Student: The target is peptide deformylase 2 from Clostridium perfringens: MAVKKIVQIGHEALKKVSEPVKDVNEVKGLIQDLKDTLATVEGIGLAAPQIAVNKRVVYINFGDGENEYVLINPEVTGVSKETYEDYEGCLSYVMHEGLVERPRAVRIQALNEKGELKVYEAQDLLARCFLHEIDHLEGIMYVDRAKEMYELVEK

The starting design is a 91-residue minibinder: MSSKQKEILAAARKARDEGASPEEISELFREKYSEYAAEMTAEEIRAFLAAIRRGELPYKEIKKQLGERLAIDFLLSLMKALRRQEGLSMW

A model of the two together, with the target as the first chain:
């Protein structure tokens, strides 16, 4: 329903453990706010704490017309033994990246917008995306996991 | 599809036919497309992503030939490259 401000590192909401959603009908407005906000920044993922709402809701959309996910109360149910390092950034910490080690593959379960329990299995960058966004619900940012941090220079 | 994109697809197909694991193929694909994307301007990458959203090649061709896993990784690799050029993040 509205484009929201994406809060930046240091903001209180990014440090809190988010509360479970008890009734998916109560977060329809929040889901729309996440959709509207993510669309303005051409990103692929946004968690509710990033718009200062501490509810366990994540929105992911690749912009390809096929890969769109609403994850309510997501839970990691499995990870691969293999991990790998890759650079991560965050819409809540502009102009920076960190080198973060994460599992190559992940299994999660979450409610969709209709309140149906779904299981998702992902690998590579999609798995990294899922884990990155779920961390926000725990008050964890990628900087908390990074082995090295880098500042990007705009050219 | 550009000749560079065709080379990348052919290399990934060859590796698969030679018994490389899905993980090895994914890493090869990502490395090659990261190099390719680094040679593109932000405007070129944006036009390419827009074409993908419209269901146009090469995304459709990548899905057909190499499967959904690599097509997703290709898309995300291009978005990552664009965001890095602009000092931004995709998530």
């Amino acid at each position: 329903m509205a484009v929201k401000k994406i809060v930046q590192i240091g903001h209180e909401a990014l440090k809190k453990v988010s509360e479970p959603v008890k009734d998916v009908n109560e977060v329809k407005g929040l889901i729309q706010d996440l959709k509207d906000t993510l669309a303005t920044v051409e990103g692929i993922g946004l968690a509710a704490p990033q718009i200062a709402v501490n509810k366990r809701v994540v929105y992911i959309n690749f912009g390809d017309g096929e890969n769109e996910y609403v994850l309510i109360n997501p839970e990691v149910t499995g990870v691969s033994k293999e991990t790998y390092e890759d650079y991560e950034g965050c819409l809540s910490y502009v102009m920076h990246e960190g080198l973060v080690e994460r599992p190559r593959a992940v299994r999660i379960q979450a409610l969709n917008e209709k309140g149906e329990l779904k299981v998702y299995e992902a690998q590579d960058l999609l798995a990294r995306c899922f884990l990155h966004e779920i961390d926000h619900l725990e008050g964890i940012m990628y900087v908390d996991r990074a082995k090295e941090m880098y500042e990007l220079v705009e050219k | 599809m550009s000749s560079k994109q065709k080379e990348i697809l052919a290399a990934a197909r060859k590796a698969r036919d030679e018994g490389a694991s899905p993980e090895e193929i994914s890493e090869l694909f990502r490395e090659k497309y990261s190099e390719y994307a680094a040679e593109m301007t932000a405007e070129e990458i944006r036009a390419f992503l827009a074409a993908i959203r419209r269901g146009e090649l090469p995304y459709k061709e990548i899905k057909k030939q190499l499967g959904e896993r690599l097509a997703i990784d290709f898309l995300l690799s291009l978005m990552k490259a664009l965001r890095r050029q602009e000092g931004l993040s995709m998530w």

How does it sit?

Tutor: Every structure and binding outcome here is computed, with nothing measured in the lab. Binder helix 5 lays I72, L75 and L76 against target F62, while its R69, K80 and R84 pair with target D124, D86 and E97. The binder's tail ends in W91, tucked among target I44, R128, C129 and H132. This is our first baseline, the best design so far.

Student: Binder I72, in helix 5, rests against target F62. Is I72E favourable?

Tutor: No, it is predicted to be unfavourable, with no reliable placement on the target. A carboxylate probably suits that aromatic surface poorly.

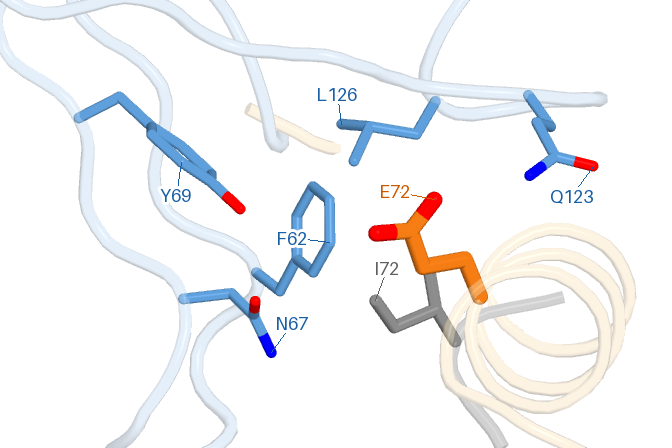
I72E is overlaid on the baseline pose near target F62 and L126, with the old side chain gray, the new one orange and target residues blue. These views use one predicted model apiece and draw its polar contacts as dashes; the text counts only contacts that most of the models share.

Student: Binder E68 in helix 5 grazes target N67, and tail residue S89 hydrogen-bonds to target C90's backbone. Where does E68H/S89D stand?

Tutor: Behind the baseline in the predictions, with its position uncertain. Aspartate cannot donate a hydrogen bond as serine can, which may matter, but either edit could be responsible.

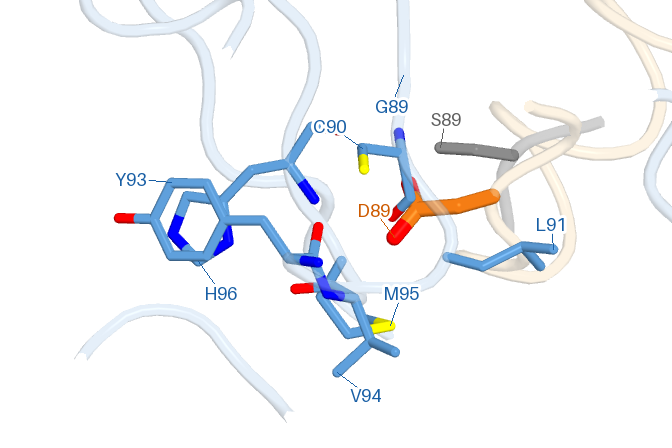
S89D is shown beside target G89, C90 and L91.

Student: Binder R30 in helix 2 and K80 in helix 5 both form salt bridges with target D86. Is R30W/K80R a stronger or weaker candidate?

Tutor: Weaker, as modelled, and no dependable pose emerges. Tryptophan removes a charge and arginine may fit lysine's space badly, though their effects cannot be separated.

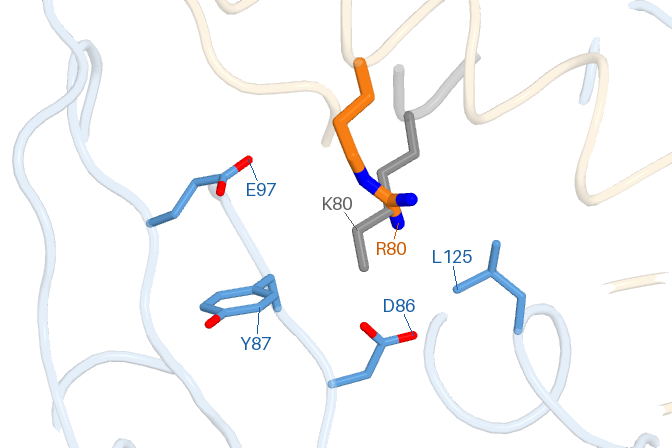
K80R is shown with target D86, Y87 and E97.

Student: Binder W91 also hydrogen-bonds to target H132 and the backbone of target G89. How would you classify W91F?

Tutor: Predicted binding is decreased, and the placement is unreliable. This pocket may require a particular shape or polar contact that an aromatic ring alone does not supply.

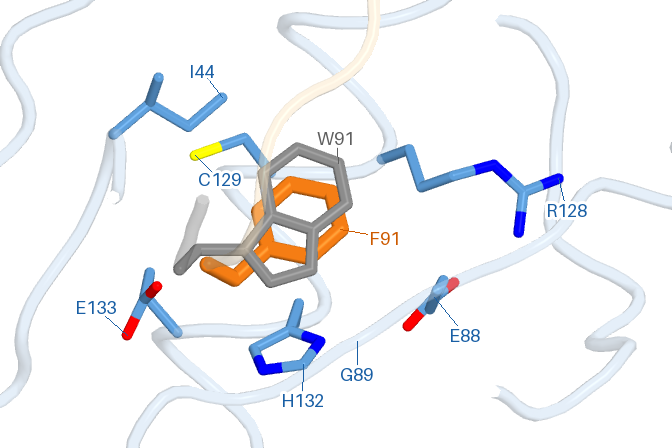
W91F is shown among target I44, C129 and H132.

Student: Binder Y59 in helix 4 hydrogen-bonds to target D64, and R83 in helix 5 to target V41's backbone. Would you keep Y59F/R83Y?

Tutor: Keep it; predicted binding improves, making it the baseline. F59 lies against target E66 and N67, and Y83 against target E42 and G43, although binder R30 loses its salt bridge. The new ring packing may explain the gain, but neither edit earns the credit alone.

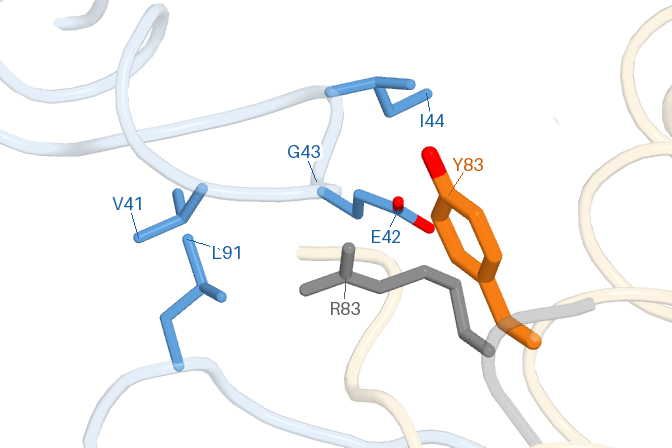
R83Y is shown near target V41, E42 and G43.

Student: Binder E86, in helix 5, sits near the similarly charged target E42. What would you anticipate from E86N?

Tutor: A large computed improvement, and it becomes the baseline. N86 only brushes target V153, E154 and K155, while binder R30 regains its bridge. Relief of charge repulsion is the likeliest reason.

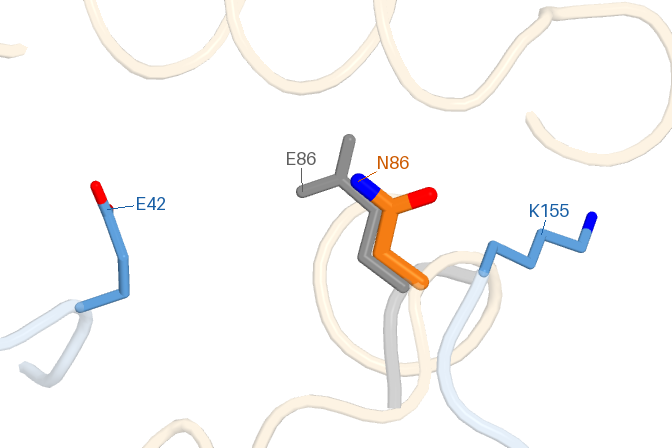
E86N is shown with target E42 and K155.

Student: Binder W91 still nestles against target I44, R128, C129 and H132. Is W91R favourable?

Tutor: No, the prediction is strongly unfavourable, with no trustworthy pose. A long, charged side chain probably sits badly in a pocket bordered by target R128.

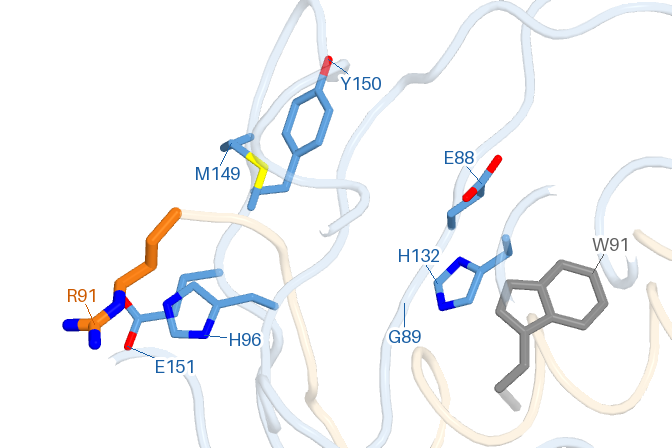
W91R is overlaid on the baseline pose near target E88, G89 and H132.

Student: Binder I72 now contacts target F62 and L126. Where does I72P stand?

Tutor: Far behind the baseline, as computed. P72 holds no consistent contact, the binder shifts, and its R30 bridge disappears. Proline probably distorts helix 5 besides giving up hydrophobic packing.

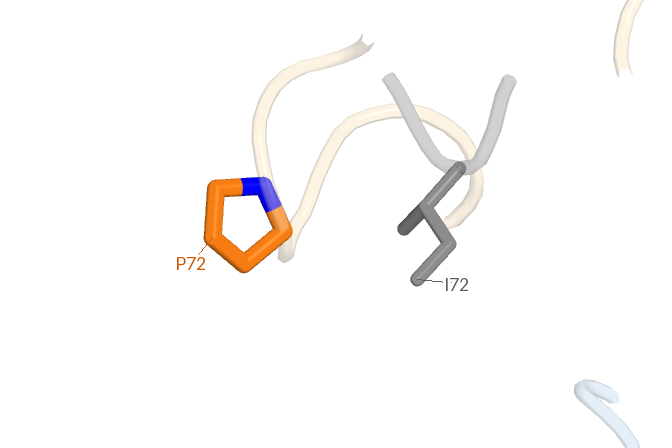
I72P is shown with the earlier binder overlaid on the new pose.

Student: Binder E23 in helix 2 touches target R104 near the acidic target E82, while binder R84 bridges to target E97. Is E23Y/R84E stronger or weaker?

Tutor: Weaker, the predictions suggest. Y23 rests on target E82 and R104, but E84 faces target E97 with a like charge. That reversal is a plausible cause, though it is not isolated.

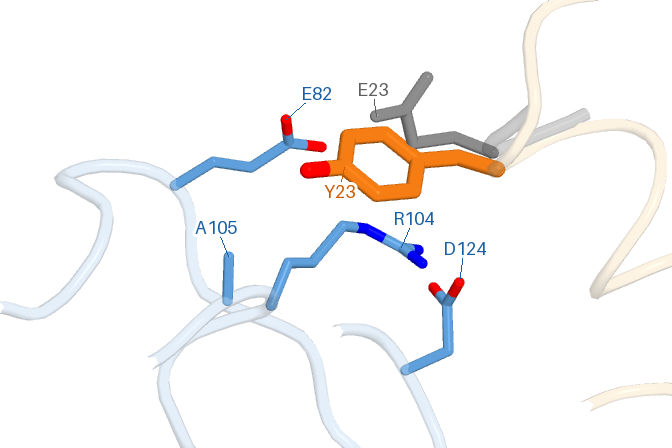
E23Y is shown beside target E82 and R104.

Student: Back in the tail's pocket, binder W91 has a backbone hydrogen bond to target H132. How would you classify W91T?

Tutor: Predicted binding is about unchanged, so the baseline keeps tryptophan. T91 contacts target C129 and hydrogen-bonds to target H132 and G89's backbone. These polar contacts may compensate for the lost bulk.

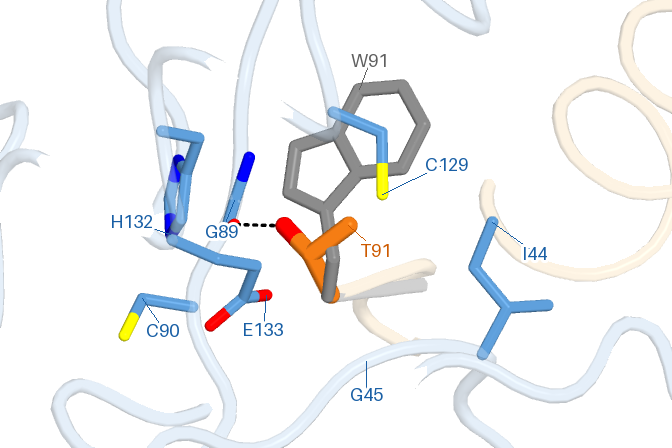
W91T is shown among target G89, C129 and H132.

Student: Binder S26, in helix 2, only skims target R104 and D124. Keep S26A or drop it?

Tutor: Drop it; predicted binding suffers greatly. A26 still skims target D124, while elsewhere binder Y83 gains a hydrogen bond and W91 loses one. The contacts do not explain so large a decline.

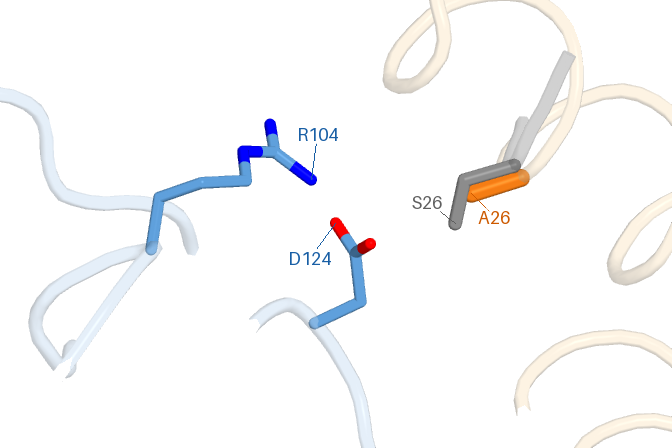
S26A is shown near target R104 and D124.

Student: What would you anticipate from W91N, replacing the binder's ring against target I44 and H132 with an amide?

Tutor: A steep predicted decline, without a settled pose. Since threonine is tolerated, being small and polar seems insufficient; the exact geometry probably matters.

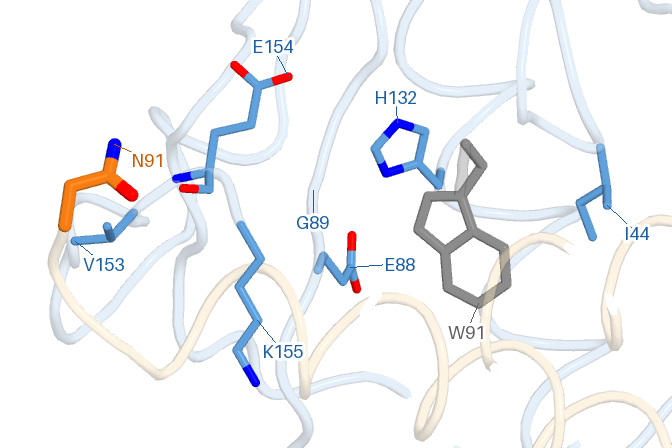
W91N is overlaid on the baseline pose near target I44, G89 and H132.

Student: Binder R69, in helix 5, leans on target Q123 and pairs with target D124. Is R69S favourable?

Tutor: No, it is modelled as unfavourable. S69 hydrogen-bonds to target Q123, which apparently cannot make up for the missing salt bridge.

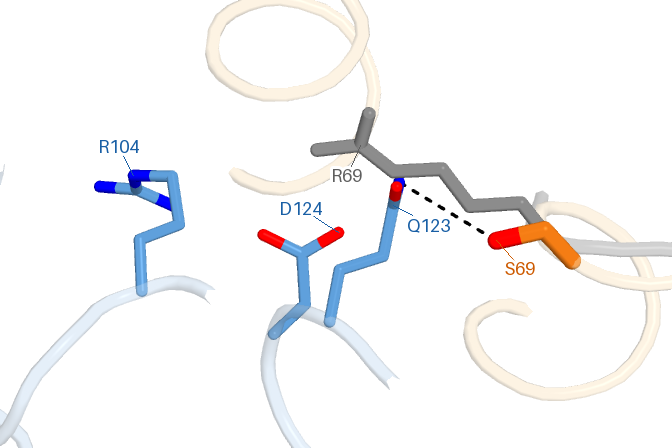
R69S is shown with target Q123 and D124.

Student: Binder I52, in helix 3, lightly touches target G63 and D64. Where does I52V stand?

Tutor: Behind the baseline in predicted binding. V52 grazes the same residues plus target F62, and binder W91 loses its backbone hydrogen bond to target H132. The local contacts offer no clear reason.

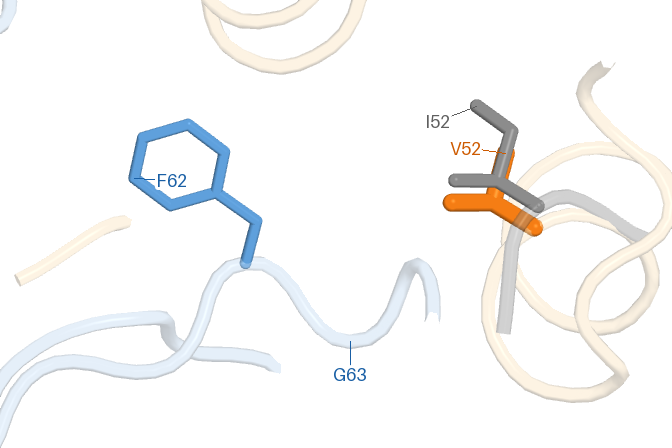
I52V is shown beside target F62 and G63.

Student: Binder R30 pairs with target D86, and M79 in helix 5 brushes target I44 and F62. Is R30E/M79A stronger or weaker?

Tutor: Much weaker, by prediction, with no reliable placement. Glutamate could repel target D86 and alanine removes hydrophobic bulk, so both may contribute.

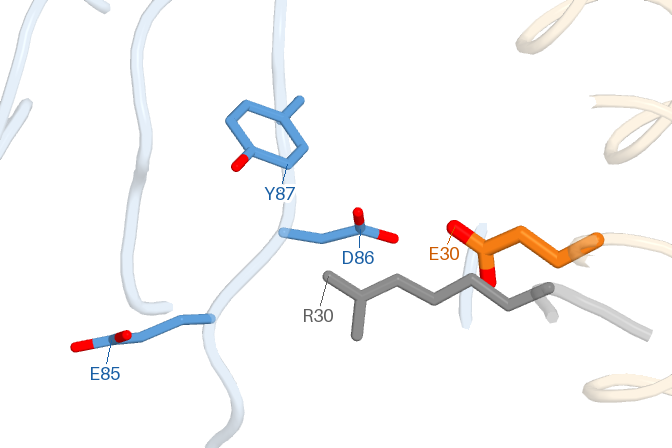
R30E is shown near target E85, D86 and Y87.

Student: Binder I45, in helix 3, has no consistent target contact. Would you keep I45R?

Tutor: Keep it; computed binding improves, and it becomes the baseline. R45 hydrogen-bonds to target K155's backbone, as does the backbone of binder Q85, and binder A42 meets target E154, though the tail gives up some contacts. Arginine's reach probably helps secure the target's C-terminal end.

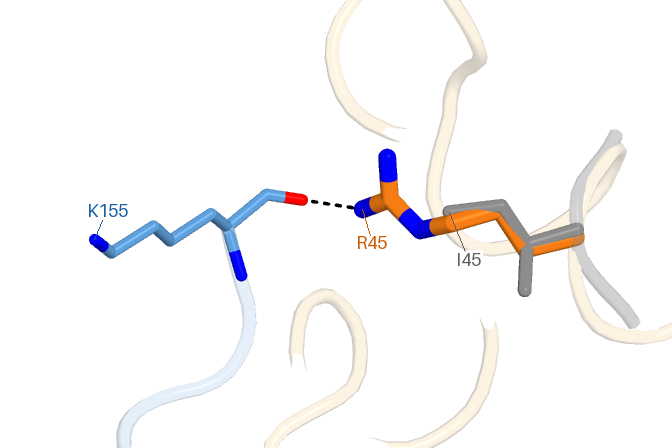
I45R is shown with target K155.

Student: Binder L75, in helix 5, lies against target F62 and D64. What would you anticipate from L75V?

Tutor: Essentially no predicted change, so leucine stays. The shorter V75 only just reaches those residues, suggesting that close packing here is dispensable.

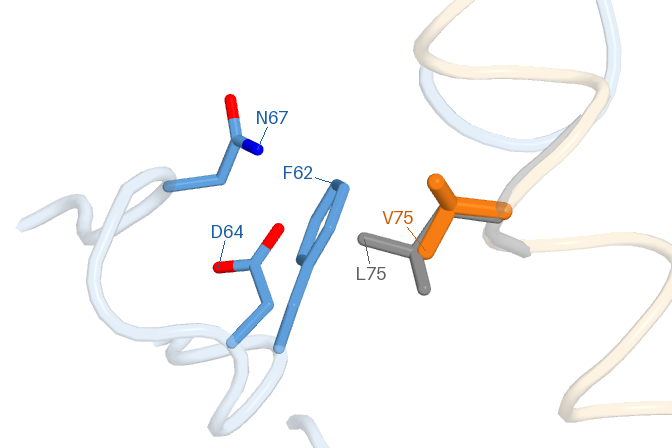
L75V is shown beside target F62 and D64.

Student: Which design ranks best overall?

Tutor: The one carrying I45R/Y59F/R83Y/E86N, predicted to bind far better than the start: MSSKQKEILAAARKARDEGASPEEISELFREKYSEYAAEMTAEERRAFLAAIRRGELPFKEIKKQLGERLAIDFLLSLMKALYRQNGLSMW

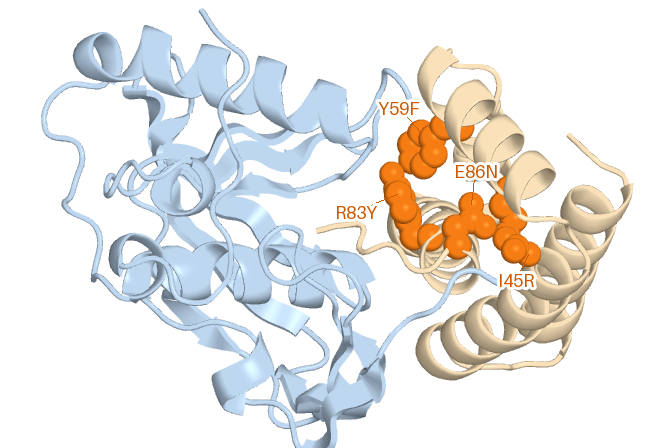
The final complex shows the target in pale blue and the binder in pale orange, with side chains that differ from the start as orange spheres.

Student: What does this target want from a binder?

Tutor: The predictions favour a hydrophobic helix face, with binder I72 and L76 against target F62 and L126, flanked by positive side chains: binder R69 for target D124, R30 and K80 for target D86, and R84 for target E97. Of those charges, only R69 is varied alone. They also favour a neutral residue at binder position 86, a long hydrogen-bond donor at 45, and F59 with Y83 as a pair. The binder's tip accepts tryptophan or threonine, and position 75 tolerates valine.

They disfavour glutamate or proline at binder position 72, phenylalanine, arginine or asparagine at 91, and, apparently, acids facing the target's acids. Even trimming binder S26 or I52 lowers predicted binding, so a light contact does not make a residue safe to change.